Substitutions in a minibinder designed against a NUDIX hydrolase

The target was a NUDIX hydrolase from Methylocella tundrae, or possibly one domain of it. The site comprised a helical face bearing charged and aromatic side chains, a neighbouring strand and two flanking loops. Every structure and binding outcome described here was computed, not measured.

Target sequence: MGKLNAQEGLPAISPAAVQYGALPYRFTAAGTLEVLLITTKRSKRWIIPKGDPIKGLRPPKSAAREAFEEAGIRGSIAEKSIGSFRFQKTLEGAPNQLCDVKLYPLNVKQQMKDWPEASHRSVRWFAPAEAQAAVNDVGLQTLIGRFVEKMSSKAGLRRKAMVKAELSSELSG

Starting binder, 63 residues: ERFDLEAELRRMIERVERSDSRAAFKYALYYADFYGFDDDEELREIGRRALREIRRRFPHFLQ

Predicted structure:
């Protein structure tokens, strides 16, 4: 019996269930940022890997396991979330459940050729603008956009470092 | 409450033995391998132990 807001004269609001998700990314050999997305099983919409908390696992570990199960990837997952977005989870025979998905960047180090959900999911690397446009959820679009903007500044610094290193190598030898 | 990877991997291994299924074997290997390279030492040791057990108990699937 959810009556948390009845005292304020508002309808009772059920708290959102928590989920953990990964935002998989990489820097290509050219130093450009890419984001990995997967398709949903039924409607084939582009999303990030996510799921319910795994009891006893810290939130980033739960997100990393979902990335493994759903996208066939592993890597270095951030300890701190970059934010959250909400979606309605469809439940058979029950009202939809509001879920709050905490998102953890995952620097992908390995892509497996075979993984638990390989037969149910498509997996694709996207350029930053394409990734943001591919997902339908406005909250997720916002999180991707902010992450891409932040990492693009880091990508520029990496390119400057690479050019400086190449020039140094040419001068010495 | 503590994540019990050991119990989870044990159930997967028992399913391989009961079913004698290559699919169940591959499923158990996926998770044992995933955790066998985890950065958490405790999870890593559990995953590596399970990998050794799977290879020892089901060599017919390795060929």

Each round altered the best design so far, called the parent. Below, residues numbered 54 and higher belong to the target, and all others to the binder.

Round 1 put glutamine in place of Tyr30 and alanine in place of Glu45. Tyr30 had packed against target Phe68, Asp114, Trp115 and Pro116, hydrogen-bonding to Asp114; Glu45 had no steady contact. One would expect this variant to bind more tightly, and it became the parent. Gln30 kept only Trp115 and Pro116, Ala45 stayed off the target, and Glu1 lost a salt bridge to Lys55. The contacts did not explain the gain.

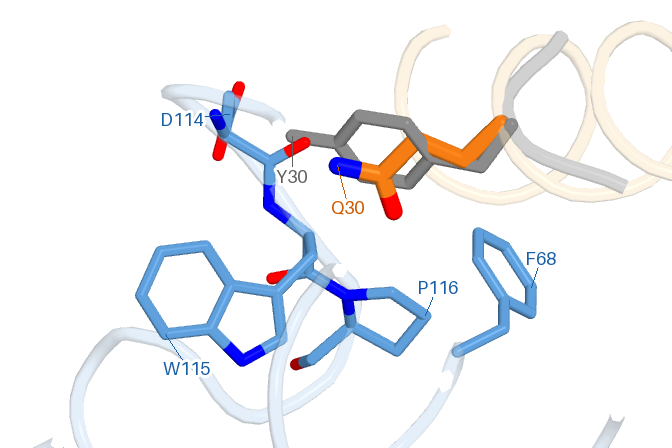
Glutamine in place of Tyr30 near Phe68, Asp114, Trp115 and Pro116, with the old side chain gray, the new orange and target residues blue. These views use one predicted model apiece and draw its polar contacts as dashes; the text counts only contacts that most of the models share.

Round 2 put arginine in place of Glu1, glutamate in place of Phe3 and glutamate in place of Asp38. Glu1 had grazed target Lys55 and Gly56, Phe3 had rested on Ile54, Gly56 and Leu57, and Asp38 had paired with Lys61. The parent was predicted to remain much the better binder. The variant could not be placed reliably; putting charge against a hydrophobic patch may have contributed.

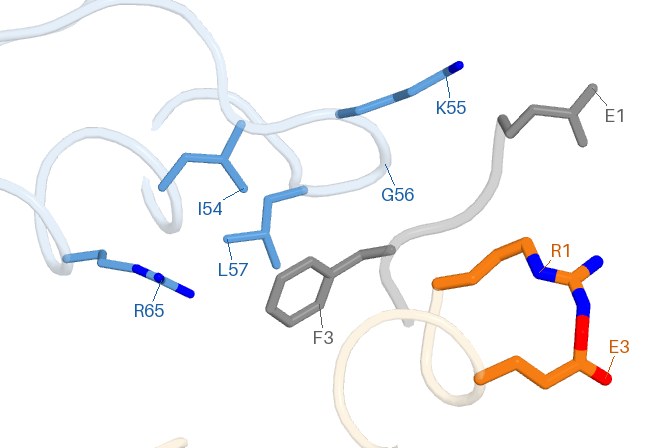
Arginine at 1 and glutamate at 3, overlaid on the parent's pose near target Ile54 through Leu57.

Round 3 tried methionine in place of Phe3, tryptophan in place of Phe34 and glutamate in place of Asp38. Besides the Phe3 and Asp38 contacts, this involved Phe34's packing on target Arg65, Phe68 and Arg74. The set greatly weakened the modelled interaction. No dependable pose emerged, leaving the cause unclear.

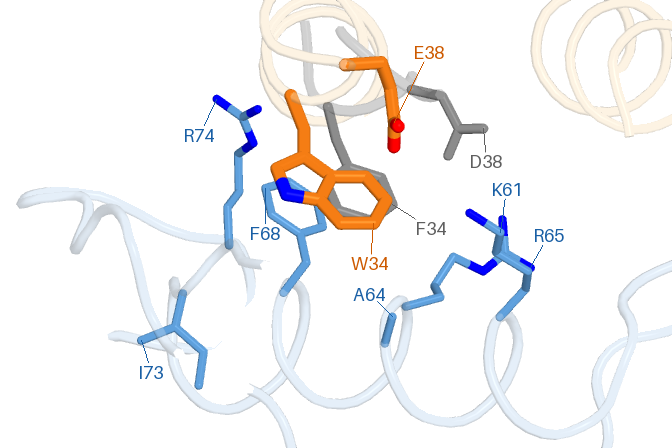
Tryptophan at 34 and glutamate at 38, with target Lys61, Arg65, Phe68 and Arg74.

Round 4 brought aspartate in place of Glu1, and phenylalanine in place of both Gln30 and Tyr31. Glu1 had skimmed target Lys55, and Gln30 had touched Trp115 and Pro116. Tyr31, on the second helix, had packed on Arg65, Phe68, Glu69 and Pro116, hydrogen-bonding to Glu69. One would expect far weaker binding than the parent's. Asp1 paired with Lys55 and Phe30 added Phe68 and Asp114, but Phe31 kept only Arg65 and Glu69. Losing the hydroxyl, and its hydrogen bond, plausibly mattered.

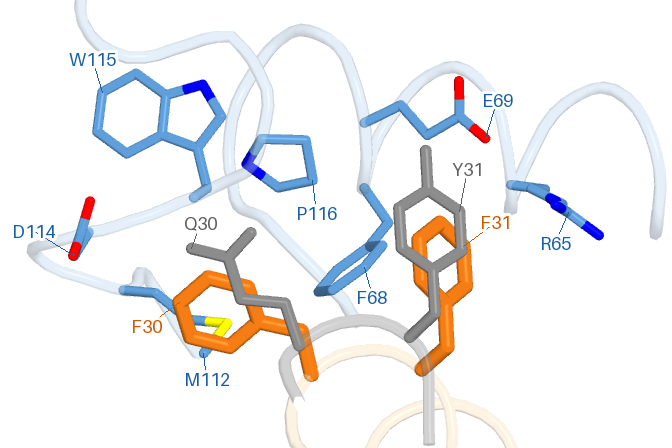
Phenylalanine at 30 and 31, with target Arg65, Phe68, Glu69, Trp115 and Pro116.

Round 5 put aspartate in place of Lys26, tryptophan in place of Phe37 and glutamate in place of Asp39. Lys26 and Asp39 had formed salt bridges with target Asp114 and Lys61 respectively, while Phe37 lay against Arg74. The parent was predicted to stay the better binder. Trp37 still met Arg74, but Asp26 had no stable partner and Glu39 only brushed Ser76. The two lost bridges were a likely cost.

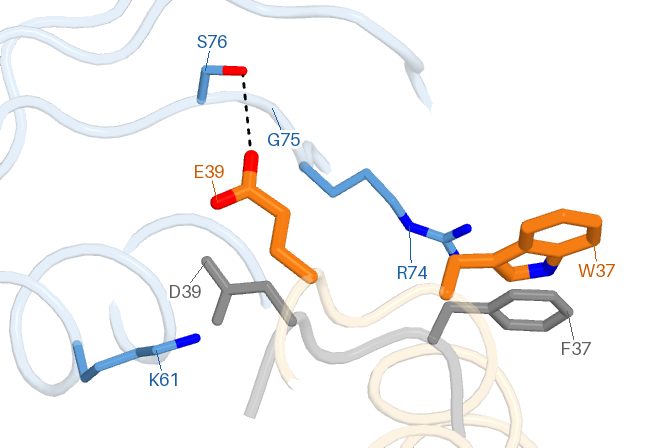
Tryptophan at 37 and glutamate at 39, with target Lys61, Arg74 and Ser76.

Round 6 tried leucine in place of Arg2, tryptophan in place of Phe34 and valine in place of Tyr35. Arg2 had grazed target Gly56, Phe34 had covered Arg65, Phe68 and Arg74, and Tyr35 had hydrogen-bonded to Arg65. Together they sharply weakened the predicted interaction. Leu2 and Val35 made no lasting contact, while Trp34 added Ala64. Tyr31 lost Glu69 and Pro116 to Tyr27, suggesting that the helix had shifted, perhaps to accommodate the larger ring.

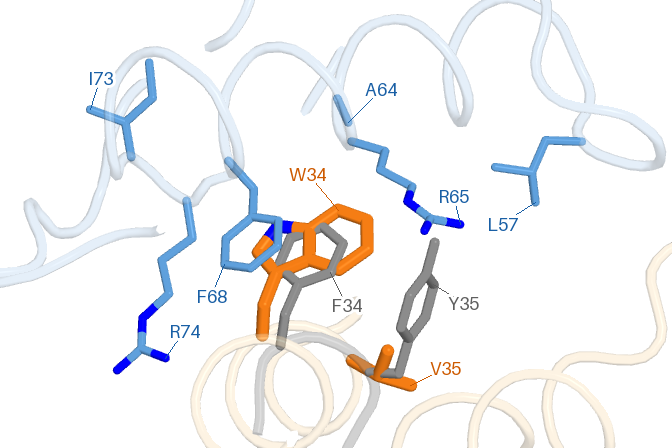
Tryptophan at 34 and valine at 35, with target Ala64, Arg65, Phe68 and Arg74.

Round 7 put tyrosine in place of Phe3, aspartate in place of Tyr31 and glutamate in place of Asp40. Phe3 had lain on the target's Ile54 loop, Tyr31 had bonded to Glu69, and Asp40 had brushed Lys61. One would expect much weaker binding. The pose was uncertain, but aspartate would remove the ring and bring negative charge near Glu69.

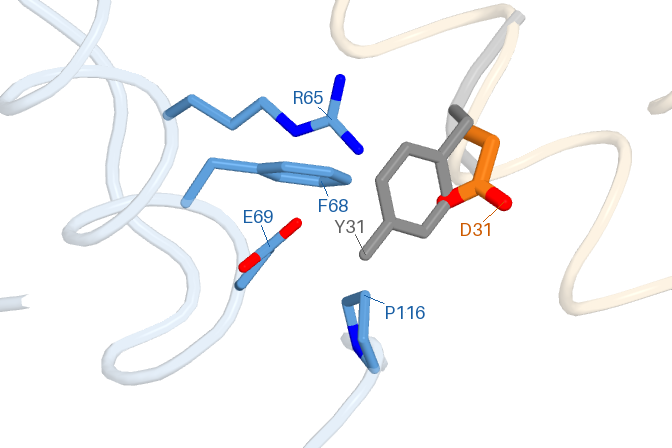
Aspartate at 31, overlaid on the parent's pose near target Arg65, Phe68, Glu69 and Pro116.

Round 8 brought arginine in place of Glu1, histidine in place of Phe3 and glutamine in place of Glu8. The first two had touched the target's Ile54 loop, and Glu8, on the first helix, had paired with Arg65. The parent was predicted to outperform this variant by far. Arg1 met Gly56, His3 came away, and Gln8 hydrogen-bonded to Arg65 and the Lys55 backbone. Neutral hydrogen bonds may have been a poor exchange for the salt bridge.

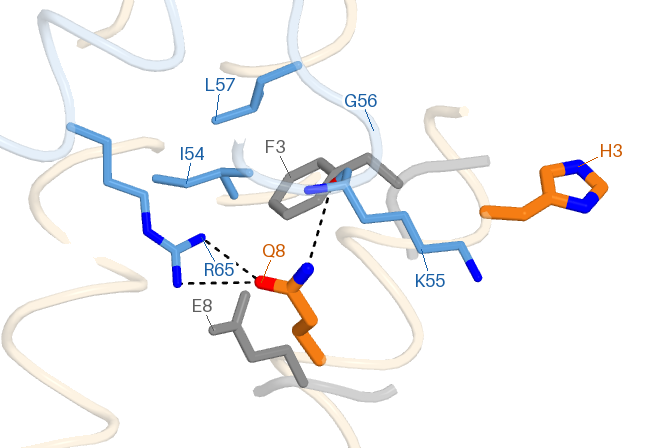
Histidine at 3 and glutamine at 8, with target Ile54, Lys55, Leu57 and Arg65.

Round 9 tried methionine in place of Phe3, threonine in place of Gln30 and glutamate in place of Phe37, whose main target partners had been the Ile54 loop, the Trp115 loop and Arg74 respectively. The set left the modelled interaction essentially unchanged. Met3 disengaged, Thr30 moved to Phe68, and Glu37 packed on Arg74 with a backbone hydrogen bond. Phe3's packing thus appeared dispensable, or was compensated here.

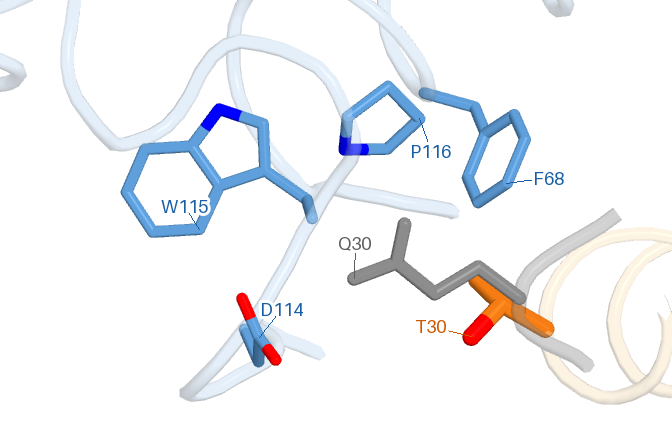
Threonine at 30, with target Phe68, Asp114, Trp115 and Pro116.

Round 10 put asparagine in place of Asp38 and leucine in place of Asp39, loop residues that had both formed salt bridges with target Lys61. One would expect this variant to bind far more weakly. Asn38 made a backbone hydrogen bond to Lys61 and Leu39 packed against it. Tyr31 lost Arg65, and gains elsewhere, including a Glu1 bridge to Lys55, apparently could not replace the charge pairing.

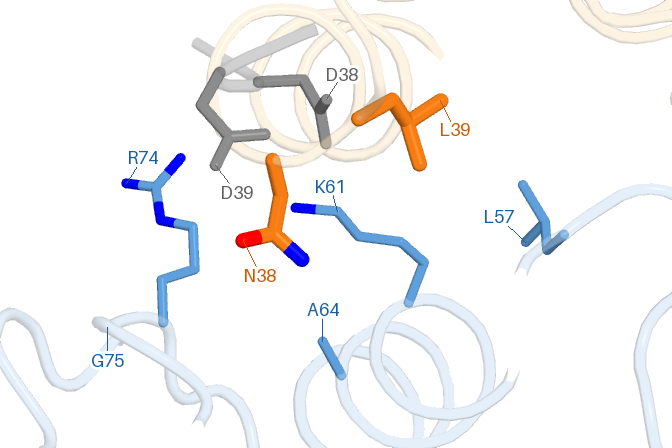
Asparagine at 38 and leucine at 39, with target Lys61 and its neighbours.

Round 11 brought isoleucine in place of Gln30, glutamate in place of Asp40 and arginine in place of Leu43. Gln30 had met target Trp115 and Pro116, while Asp40 and Leu43 had skimmed Lys61 and Leu57 respectively. The parent was predicted to remain far ahead. Ile30 packed on Phe68, Asp114 and Trp115, and Glu40 bridged to Arg58 and Lys61. However, Arg43 sat near the like-charged Lys61, and both Tyr31 and Phe34 lost Arg65, so repulsion may have unseated the helix.

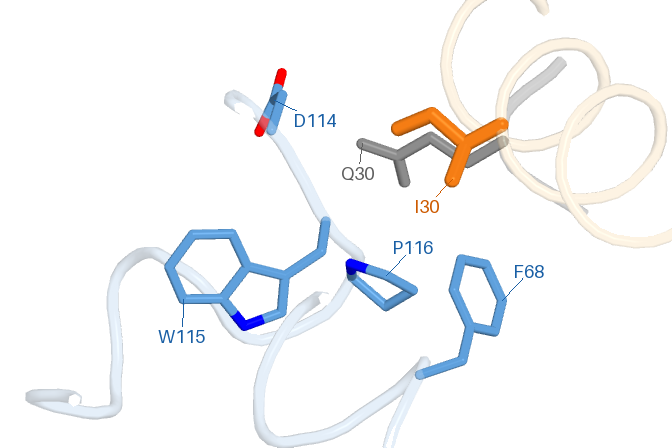
Isoleucine at 30, with target Phe68, Asp114, Trp115 and Pro116.

Round 12 tried phenylalanine in place of Lys26, the partner of target Asp114, and leucine in place of Phe37, which lay on Arg74. The pair weakened the predicted interaction. Leu37 kept Arg74, but Phe26 found no steady contact. As in round 5, the missing salt bridge was a plausible cause.

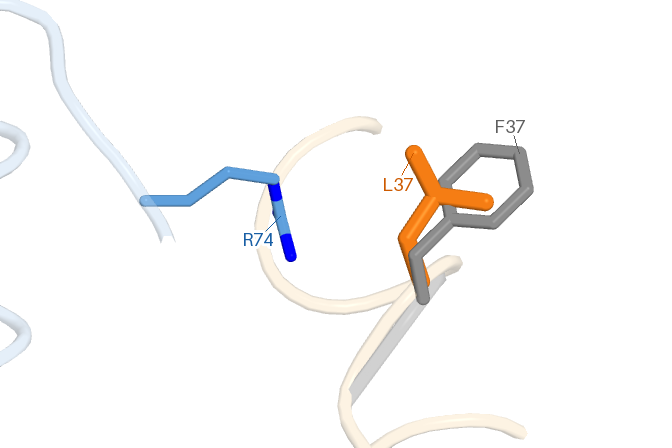
Leucine at 37 beside target Arg74.

Round 13 put leucine in place of Glu1, which had grazed target Lys55, and arginine in place of Phe34, which had packed on Arg65, Phe68 and Arg74. One would expect a far weaker binder. No reliable arrangement was found, though an arginine between two target arginines would probably be repelled.

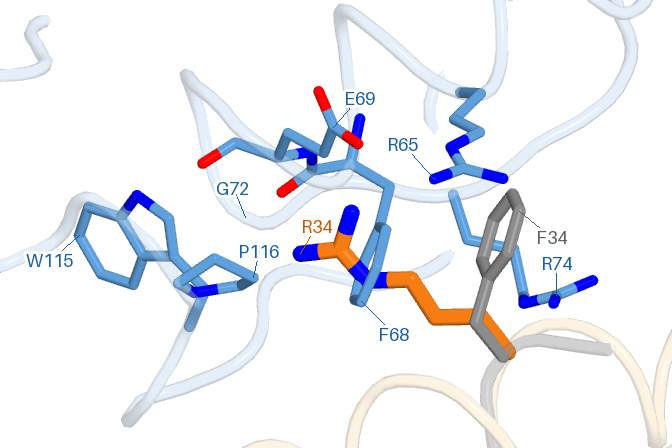
Arginine at 34, overlaid on the parent's pose near target Arg65, Phe68 and Arg74.

Round 14 brought glutamine in place of Glu1, tryptophan in place of Arg2 and methionine in place of Phe34. The first two had only brushed the target around Gly56; Phe34 had sat against Phe68 and both arginines. The parent was predicted to bind much better. The variant's placement was uncertain, hinting that a flexible hydrophobic chain could not replace the flat ring.

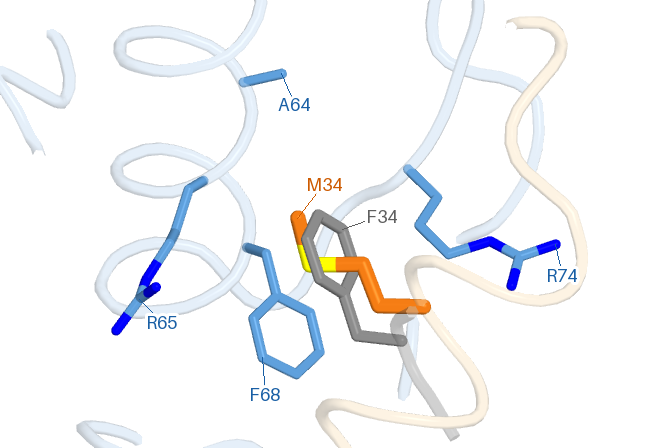
Methionine at 34, with target Ala64, Arg65, Phe68 and Arg74.

Round 15 tried phenylalanine in place of Arg2, which had grazed target Gly56, and glutamine in place of Tyr27, which had no steady contact. The pair left predicted binding about the same, and the parent was kept. Phe2 reached Leu57 and Gln27 stayed clear, suggesting that both positions were peripheral.

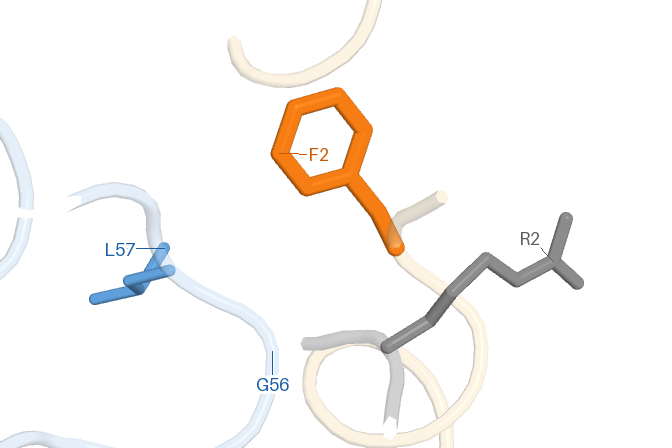
Phenylalanine at 2 near target Gly56 and Leu57, with the parent overlaid on the new pose.

Round 16 put aspartate in place of Glu1, tyrosine in place of Phe3 and alanine in place of Phe34. The first two had touched the target's Ile54 loop, and Phe34 its Arg65, Phe68 and Arg74. One would expect much weaker binding. There was no trustworthy pose; alanine would presumably leave a gap where the ring had been.

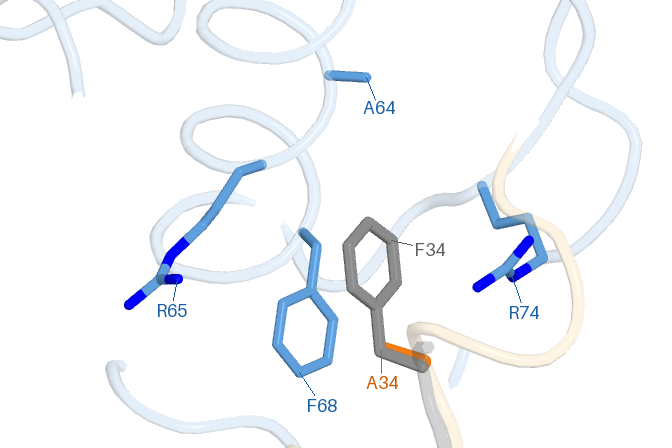
Alanine at 34, overlaid on the parent's pose near target Arg65, Phe68 and Arg74.

Round 17 brought tyrosine in place of Glu1, glutamate in place of Arg2 and methionine in place of Phe37. The first two had skimmed the target around Gly56, and Phe37 had packed on Arg74. The variant was predicted to outperform the parent, and replaced it. Tyr1 and Glu2 only brushed Lys55, Met37 retained Arg74, and Lys26 added packing on Asp114. These small differences did not single out a cause.

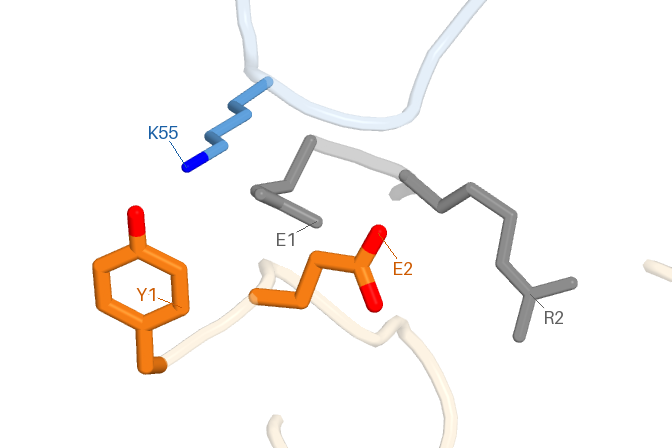
Tyrosine at 1 and glutamate at 2 near target Lys55, with the earlier parent overlaid on the new pose.

Round 18 tried phenylalanine in place of Glu2, glutamine in place of Tyr27 and serine in place of Met37. Glu2 had grazed target Lys55, Tyr27 had no regular partner, and Met37 had lain on Arg74. The set weakened the modelled interaction. Phe2 brushed Gly56, Gln27 stayed clear, and Ser37 hydrogen-bonded to Arg74. Lys26 lost its packing on Asp114 and Gln30 lost Trp115, which suggested a looser fit along that loop.

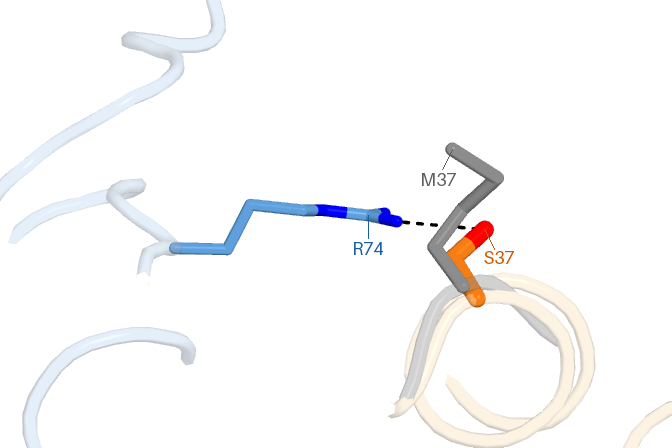
Serine at 37, from round 18, beside target Arg74.

Round 19 put phenylalanine in place of Glu2 and serine in place of Met37, the neighbours of target Lys55 and Arg74, leaving Tyr27 intact. One would expect weaker binding than the parent's. Phe2 again grazed Gly56, Ser37 bonded to Arg74, and Lys26 lost its packing. Gln27 was therefore unnecessary for the decline. Serine may have been too short to pack on Arg74, though losing Glu2 could also have mattered.

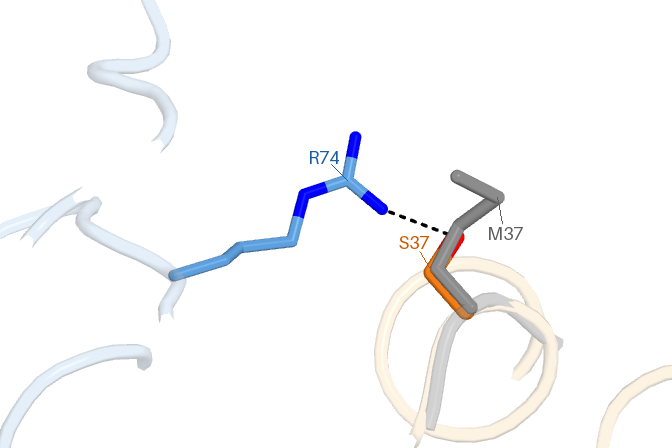
Serine at 37, from round 19, beside target Arg74.

The best design came from round 17 and carried Tyr1, Glu2, Gln30, Met37 and Ala45. Its interface was modelled confidently, and it was predicted to bind far better than the starting design.

Final binder: YEFDLEAELRRMIERVERSDSRAAFKYALQYADFYGMDDDEELRAIGRRALREIRRRFPHFLQ

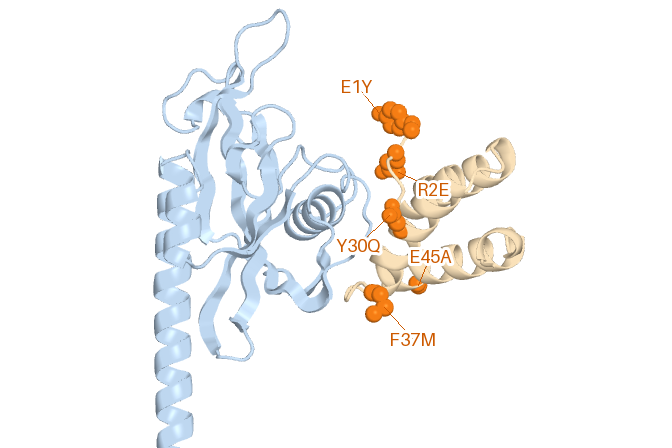
The final complex, with the target pale blue, the binder pale orange and side chains differing from the start as orange spheres.

No substitution was tested alone, so the preferences are inferences. The predictions favored an aromatic centre on the binder's second helix: Phe34 against target Arg65, Phe68 and Arg74, and Tyr31 with its hydroxyl on Glu69. Every variant altering either fared far worse. Around them, they favored Asp38 and Asp39 facing Lys61, Glu8 and Tyr35 facing Arg65, and Lys26 facing Asp114. Glutamine or threonine at 30 appeared in better designs than aromatic or larger hydrophobic residues did. Methionine at 37 suited Arg74, while Phe3 and Leu43 covered the Ile54 to Leu57 loop, although Phe3 was once replaced without net loss. The predictions argued against resizing the ring at 34, neutralizing or lengthening the aspartates at 38 and 39, and bringing positive charge near Lys61, Arg65 or Arg74.